# Side-chain requirements of a minibinder against an ArsR-type helix-turn-helix protein

The site on this HTH arsR-type domain-containing protein poses a mixed chemical problem. Spread over helices, strands and loops, it places nonpolar side chains beside charges of both signs and exposed backbone groups. A binder has to cover the nonpolar surface while compensating any polar group that it shields from water.

Target sequence: MRIRRDKGVSEELQGLNTELIATVSDALAHPVRLALFRYIMHCNKEMQPVCTKDLVQVFDYAQATISQHMKRLVRSGLVEVRRVEKFSYFYANLGVLARYIDATRKFSVL

Starting minibinder, 73 residues: LKRALRKLVEKGPGMSFAILYEIQEKAVKVVKRRRGGKSGVSEEELDRDVERAADIFLKRYRRTGNIEEALKQ

Predicted complex (target, then binder):
Amino acid sequence: MRIRRDKGVSEELQGLNTELIATVSDALAHPVRLALFRYIMHCNKEMQPVCTKDLVQVFDYAQATISQHMKRLVRSGLVEVRRVEKFSYFYANLGVLARYIDATRKFSVL
Amino acid sequence: LKRALRKLVEKGPGMSFAILYEIQEKAVKVVKRRRGGKSGVSEEELDRDVERAADIFLKRYRRTGNIEEALKQ
Repeated sequence: MRIRRDKGVSEELQGLNTELIATVSDALAHPVRLALFRYIMHCNKEMQPVCTKDLVQVFDYAQATISQHMKRLVRSGLVEVRRVEKFSYFYANLGVLARYIDATRKFSVL
Repeated sequence: LKRALRKLVEKGPGMSFAILYEIQEKAVKVVKRRRGGKSGVSEEELDRDVERAADIFLKRYRRTGNIEEALKQ
């Protein structure tokens, strides 16, 4: 009848892994953000610096749109920012991605 | 230097590129200081030296969990 969360299973589902899953899933729940994240990983592997202006040029979206998407990726921890002088460069955090994948796998085998 | 970075990424598949780049940048600096900063004709030799130095810093990072401590020289 009612939905209750007063047992260990409910507490386990409400742990830090649940928040990680929700946060990263929200960040990746848009085709543009997924494409941005993949492009940043590519640039990182190729040792090509990438900042907001580079992303605007590549994806042909308004800078405000790119900035809003990037804020979500950064807030999730999937992307980190390093400032060099006047520019902010983006770096993929594959550790966060790996923890997300591991967390979702544990969810599926419960 | 791309080869050295690729090797570093392979050794730390669950790491942030920000951390991997800090390790790589330090490794390059250390290797160039030892060799007087010249790249010379031994580009492969430079890559191997950078790879070895980066591996040391990566191991320190894995042990300490602190990037500043790992890169302390």

In the starting design, the binder's first helix meets target E46 and M47, and a loop passes target E80 and N93. Its second helix lies across target Y91, reaching N44 and R82 as well. All structures described here, and all gains, losses and neutral effects, are computed rather than measured. Each candidate makes one substitution in the working design, the best binder so far, and is compared with it.

## 1. Y21F

The Y21F candidate is predicted to underperform the starting design. Binder Y21, in the second helix, rests against target N44, M47 and Y91 and hydrogen-bonds to the backbone of N44 and M47. Phenylalanine keeps the ring but lacks the hydroxyl, which suggests a role for that group. The variant cannot be placed reliably on the target, however, so the explanation is tentative. Tyrosine stays.

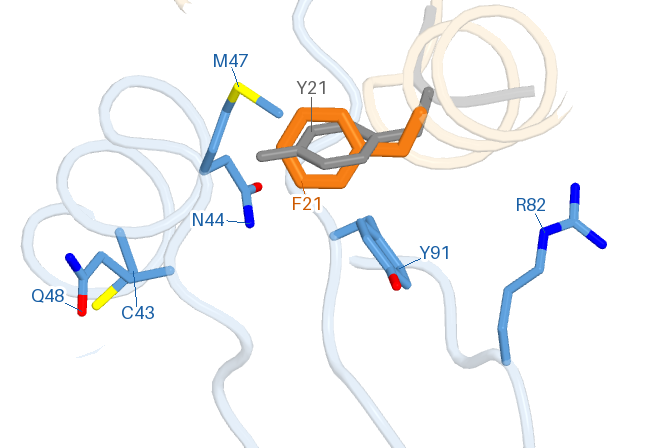
Y21F near target N44, M47 and Y91, with the old side chain in gray, the new one in orange and target residues in blue. Here and below, any dashes link polar atoms that lie close in one sampled model; some don't hold up in repeat predictions, and the text doesn't count them.

## 2. A18L

With A18L in place, predicted binding rises. Alanine at this second-helix position touches only target Y91, whereas leucine also reaches target E80 and R82. Charged residues have nonpolar carbon stems, and leucine probably gains by covering these along with the tyrosine ring. A18L enters the working design.

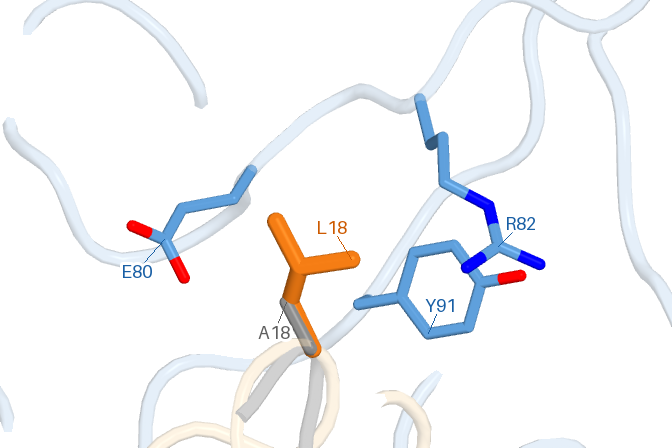
A18L beside target E80, R82 and Y91.

## 3. L18Y

The model suggests that L18Y leaves affinity for the target lower than before. Leucine fits against target E80, R82 and Y91, but no dependable bound arrangement emerges for tyrosine. Its longer, rigid side chain may be too large for the space. Leucine is retained.

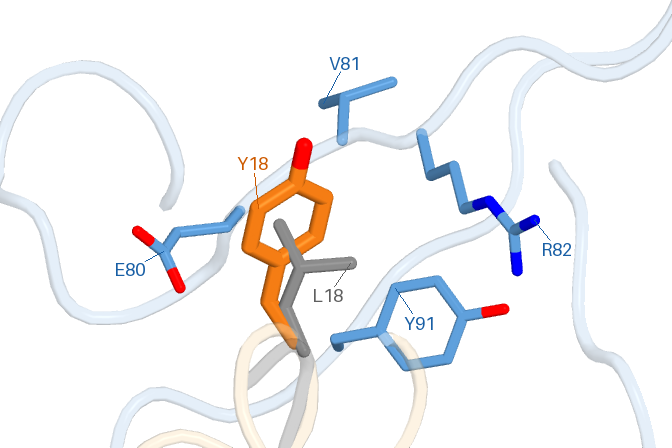
L18Y with target E80, V81, R82 and Y91.

## 4. E25R

Assessed with E25R, the binder is expected to underperform the working design. Binder E25, in the second helix, forms a salt bridge with target R82. Arginine lies against R82 and hydrogen-bonds to target Y91, but brings positive charges together. Binder E22 takes up a salt bridge with R82, apparently without offsetting the repulsion and the loss of the original pair. Glutamate stays.

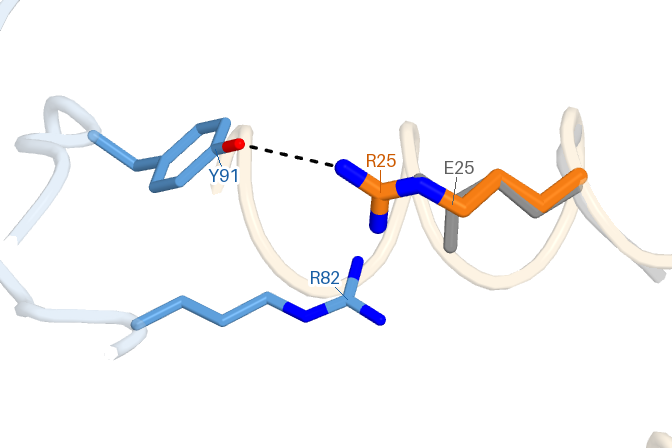
E25R beside target R82 and Y91.

## 5. L5W

With L5W in place, modelled binding rises sharply. Leucine, in the first helix, contacts only target M47. Tryptophan preserves that contact and adds hydrogen bonding to the backbone of target N44 and K45, while binder K2 ceases to touch M47. The likely advantage is that the indole ring combines a broad nonpolar face with an NH donor suited to exposed backbone carbonyls. L5W is carried forward alongside A18L.

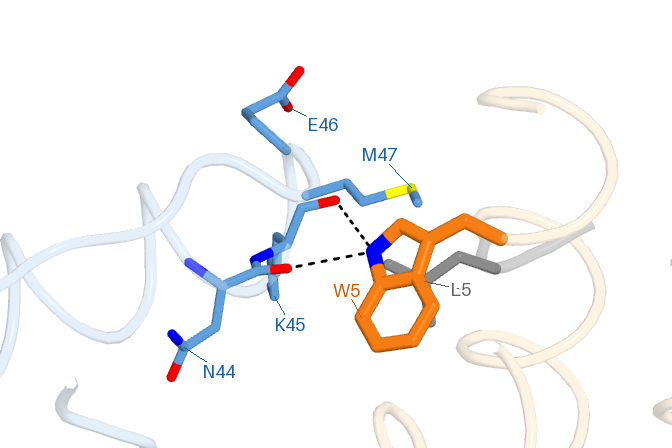
L5W with target N44, K45, E46 and M47.

## 6. S16H

The model puts affinity far lower after S16H. Binder S16, in the loop before the second helix, hydrogen-bonds to target E80 and touches target N93. Histidine keeps these interactions, adds packing against target E80 and Y91, and bonds to the backbone of target A92. The added contacts do not explain the loss, although fitting a ring here may strain the loop. Serine is retained.

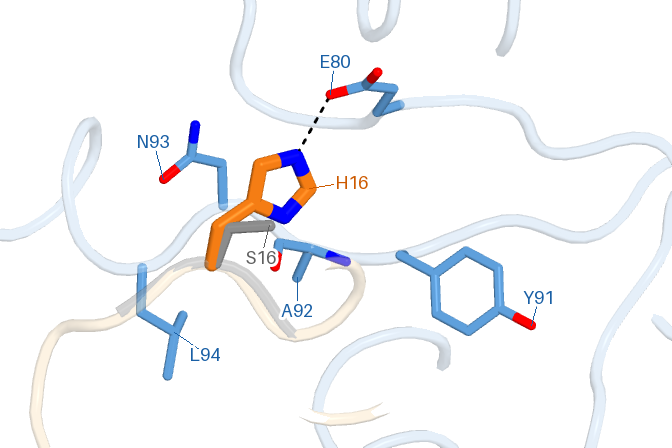
S16H among target E80, Y91, A92 and N93.

## 7. L18D

The L18D candidate is predicted to fall far short of the working design. Aspartate still touches target Y91 but gives up leucine's packing against target E80 and R82, and sets a negative charge near E80. Repulsion and lost nonpolar coverage plausibly act together. A backbone hydrogen bond appears between binder M15 and target L94 without rescuing the candidate, and leucine stays.

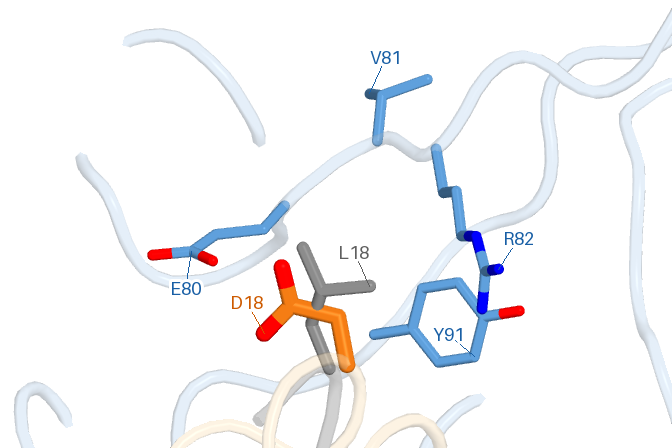
L18D near target E80, R82 and Y91.

## 8. F17L

With F17L in place, computed binding stays about level. Binder F17, in the second helix, nestles among target N44, K45, Y91, A92 and L94, and its backbone hydrogen-bonds to that of A92. Leucine keeps all but the K45 and Y91 contacts, so an aromatic ring seems dispensable. Nearby, the backbone bond from binder M15 to target L94 appears, while that from binder G14 to target G95 is lost. With no clear gain, phenylalanine remains.

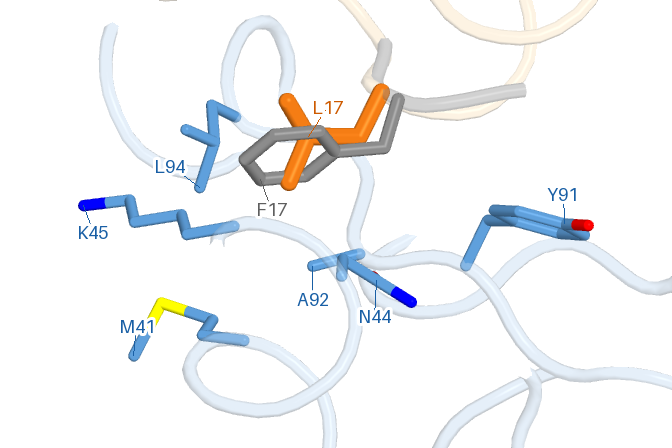
F17L among target N44, K45, Y91, A92 and L94.

## 9. S16A

The model suggests that S16A leaves affinity much lower than before. Alanine lacks the hydroxyl through which serine bonds to target E80, and the variant has no trustworthy position on the target. This is consistent with the hydroxyl helping to anchor the loop, and small size alone appears insufficient. The substitution is dropped.

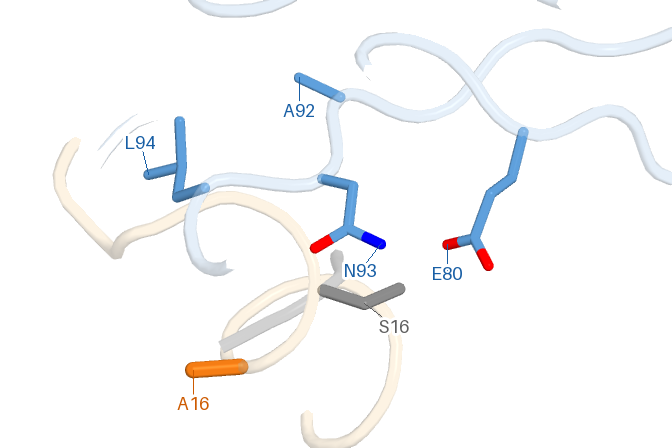
S16A laid onto the earlier design's pose, near target E80, A92 and N93.

## 10. S16T

Assessed with S16T, the binder is predicted to perform far below the working design. Threonine retains the hydrogen bond to target E80 and the contact with target N93, and also presses against E80. No lost interaction accounts for the result. As with histidine, extra bulk may be the difficulty, even though here it is only a methyl group. Serine stays.

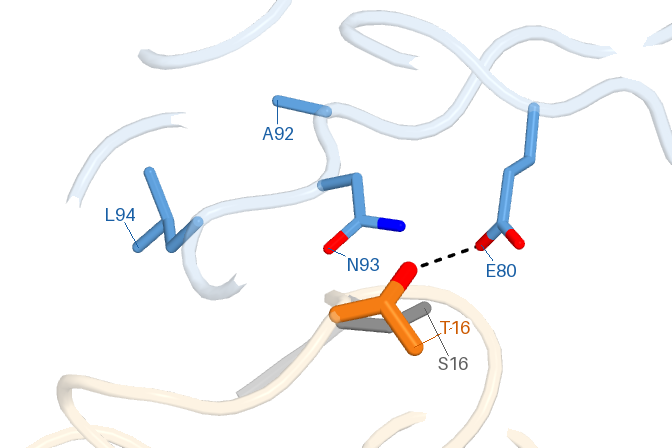
S16T beside target E80, A92, N93 and L94.

## 11. L1F

With L1F in place, predicted binding is essentially unchanged. Neither leucine nor phenylalanine makes a lasting contact with the target from the binder's N-terminus, so the ring presumably has nothing to cover. The backbone bond between binder M15 and target L94 appears again without evident benefit. The substitution is not kept.

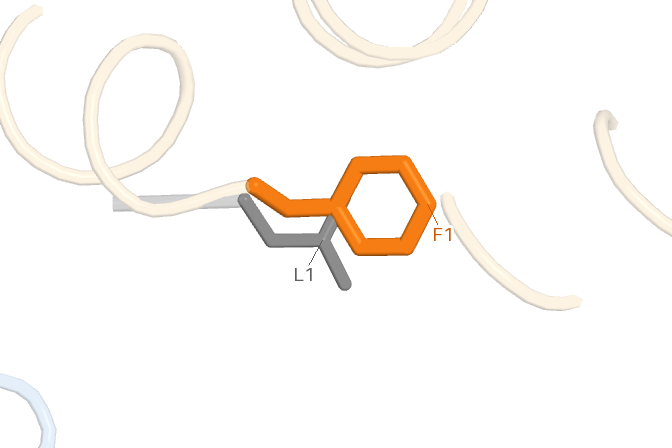
L1F, with no target residue close enough to be drawn.

## 12. W5N

Modelled affinity ends up far lower with W5N. Asparagine still touches target M47 but loses the hydrogen bonding to the backbone of target N44 and K45. Its amide can donate hydrogen bonds, yet the side chain is probably too short to reach, and it offers much less nonpolar surface. Binder M15 again bonds to the backbone of target L94. Tryptophan is retained.

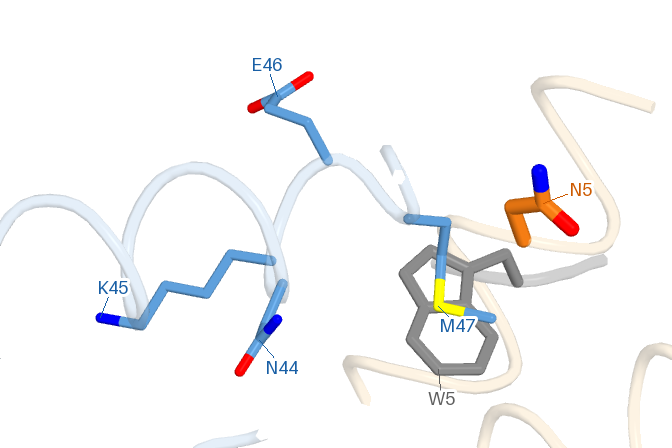
W5N near target N44, K45 and M47.

## 13. W5Y

The W5Y candidate is expected to perform much like the working design. Tyrosine lies against target K45 and M47 and hydrogen-bonds to the backbone of target N44, though no longer to that of K45. An aromatic ring bearing a donor thus seems to be the useful feature, and either residue supplies it. The working design keeps tryptophan.

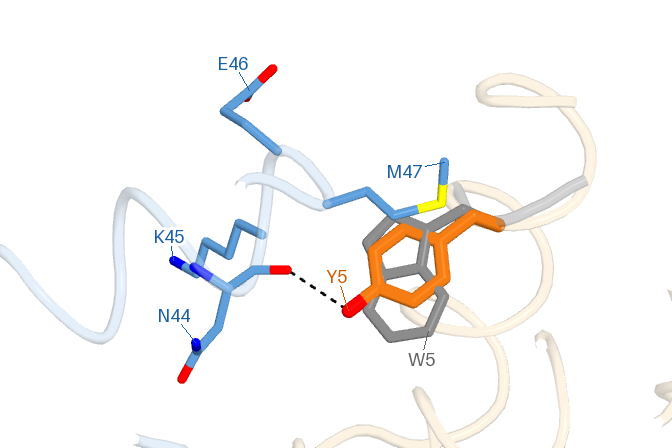
W5Y alongside target N44, K45, E46 and M47.

## 14. E25P

With E25P in place, computed binding falls steeply. Proline removes the carboxylate that pairs with target R82 and lacks the backbone NH needed for regular helical hydrogen bonding. It may therefore distort the second helix as well, although the modelled complex is too uncertain to show this. Glutamate remains.

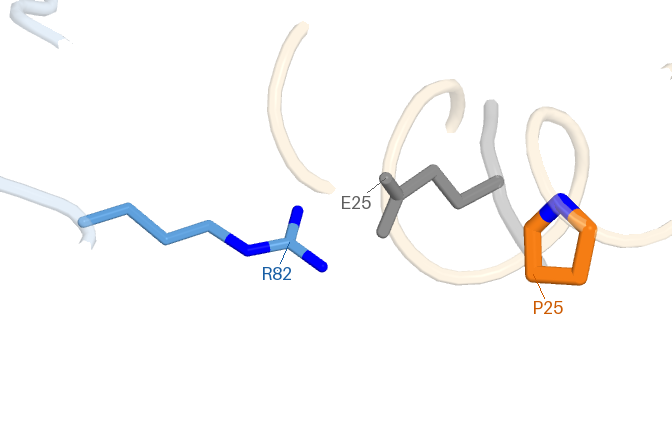
E25P laid onto the earlier design's pose, beside target R82.

## 15. S16K

The model suggests that S16K leaves affinity far below its previous level. Lysine could in principle replace serine's hydrogen bond to target E80 with a salt bridge, but no reliable complex is obtained. Taken with histidine, alanine and threonine, the result suggests that this loop position needs both a hydroxyl and minimal bulk. Serine stays.

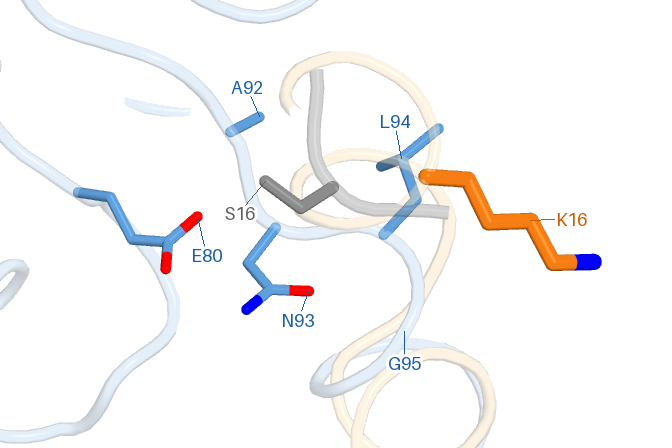
S16K laid onto the earlier design's pose, near target E80, N93 and G95.

## 16. F17W

Assessed with F17W, the binder is predicted to underperform the working design. Tryptophan touches the same target residues as phenylalanine and keeps the backbone bond to target A92. However, binder W5 loses its hydrogen bond to the backbone of target N44. Both binder positions meet N44, so the larger ring may disturb its neighbour's fit. Phenylalanine is retained.

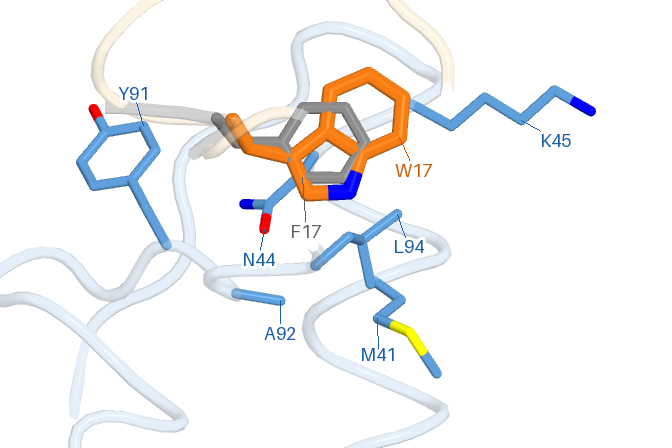
F17W among target M41, N44, K45, Y91 and L94.

## 17. F17Q

With F17Q in place, predicted binding falls. Glutamine keeps the backbone bond to target A92 and all the packing partners except target K45. Leucine also loses K45 at no clear cost, so the likelier cause is a polar amide placed against the nonpolar surfaces of target Y91 and L94. The working design is unchanged.

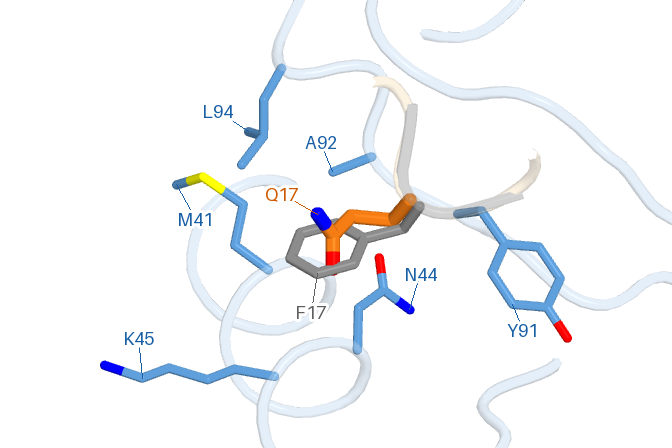
F17Q with target N44, K45, Y91, A92 and L94.

## 18. F17I

The model places affinity much lower after F17I. Isoleucine likewise loses only target K45 from its own contacts, but the adjoining loop is affected: binder G14 loses its backbone bond to target G95, and binder S16 no longer touches target N93. A salt bridge from binder R6 to target E46 and the backbone bond from binder M15 to target L94 do not compensate. Since leucine is tolerated, isoleucine's branching next to the backbone is a plausible cause. Phenylalanine stays.

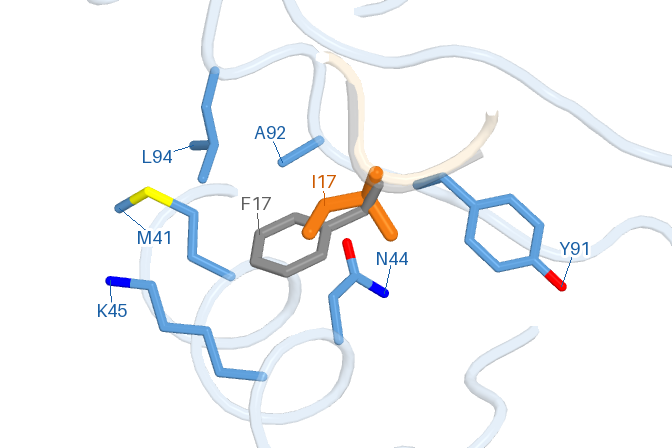
F17I near target N44, K45, Y91, A92 and L94.

## 19. G14N

The G14N candidate is predicted to outperform the working design. Asparagine preserves this loop residue's backbone hydrogen bond to target G95 and adds contact with target A98. The backbone bond between binder M15 and target L94 also forms, but it occurs in neutral and poorer candidates too. The gain more plausibly reflects the A98 contact or reduced loop flexibility once glycine is replaced. G14N is kept.

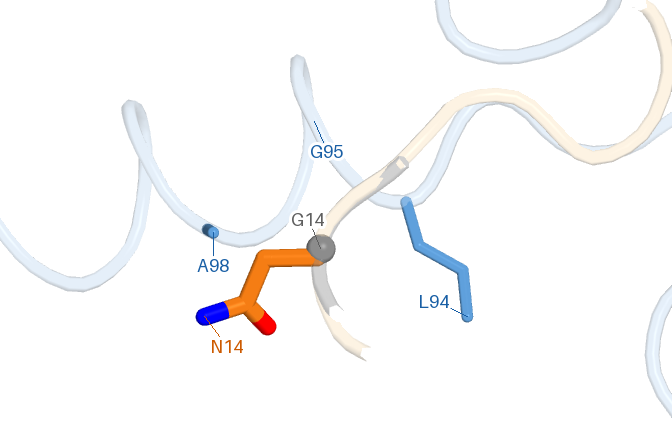
G14N beside target L94, G95 and A98.

## The resulting design and the target's preferences

The best design in the series combines L5W, G14N and A18L, and is predicted to bind far better than the start, with a confidently modelled interface.

Final sequence: LKRAWRKLVEKGPNMSFLILYEIQEKAVKVVKRRRGGKSGVSEEELDRDVERAADIFLKRYRRTGNIEEALKQ

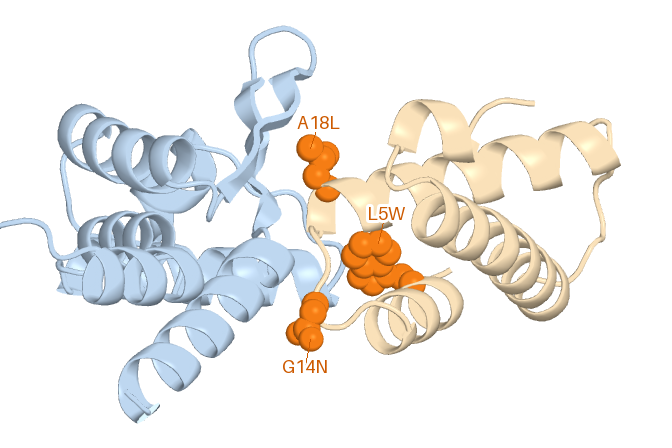
The whole final complex, with the target in pale blue, the binder in pale orange and side chains that differ from the start as orange spheres.

The predictions favor an interface carried by binder position 5, loop positions 14 to 16, and second-helix positions 17, 18, 21 and 25. Position 5 does best with an aromatic donor, tryptophan or tyrosine, that covers target M47 and reaches the backbone around target N44. The loop bonds to the backbone of target L94 and G95, with asparagine preferred to glycine at 14 and serine preferred to every alternative tried at 16, opposite target E80.

In the second helix, the predictions favor nonpolar side chains of the appropriate shape: phenylalanine or leucine at 17, and leucine at 18. Tyrosine is preferred to phenylalanine at 21, although in the final complex it only rests against target Y91, leaving the role of its hydroxyl unresolved. Glutamate at 25 complements target R82.

The computed results argue against a short polar residue at 5, added bulk or loss of the hydroxyl at 16, and oversized, polar or beta-branched residues at 17. They also disfavor tyrosine at 18, proline at 25, and like charges facing target E80 or R82. At this site, predicted binding appears to depend more on matching shape and chemistry than on adding contacts.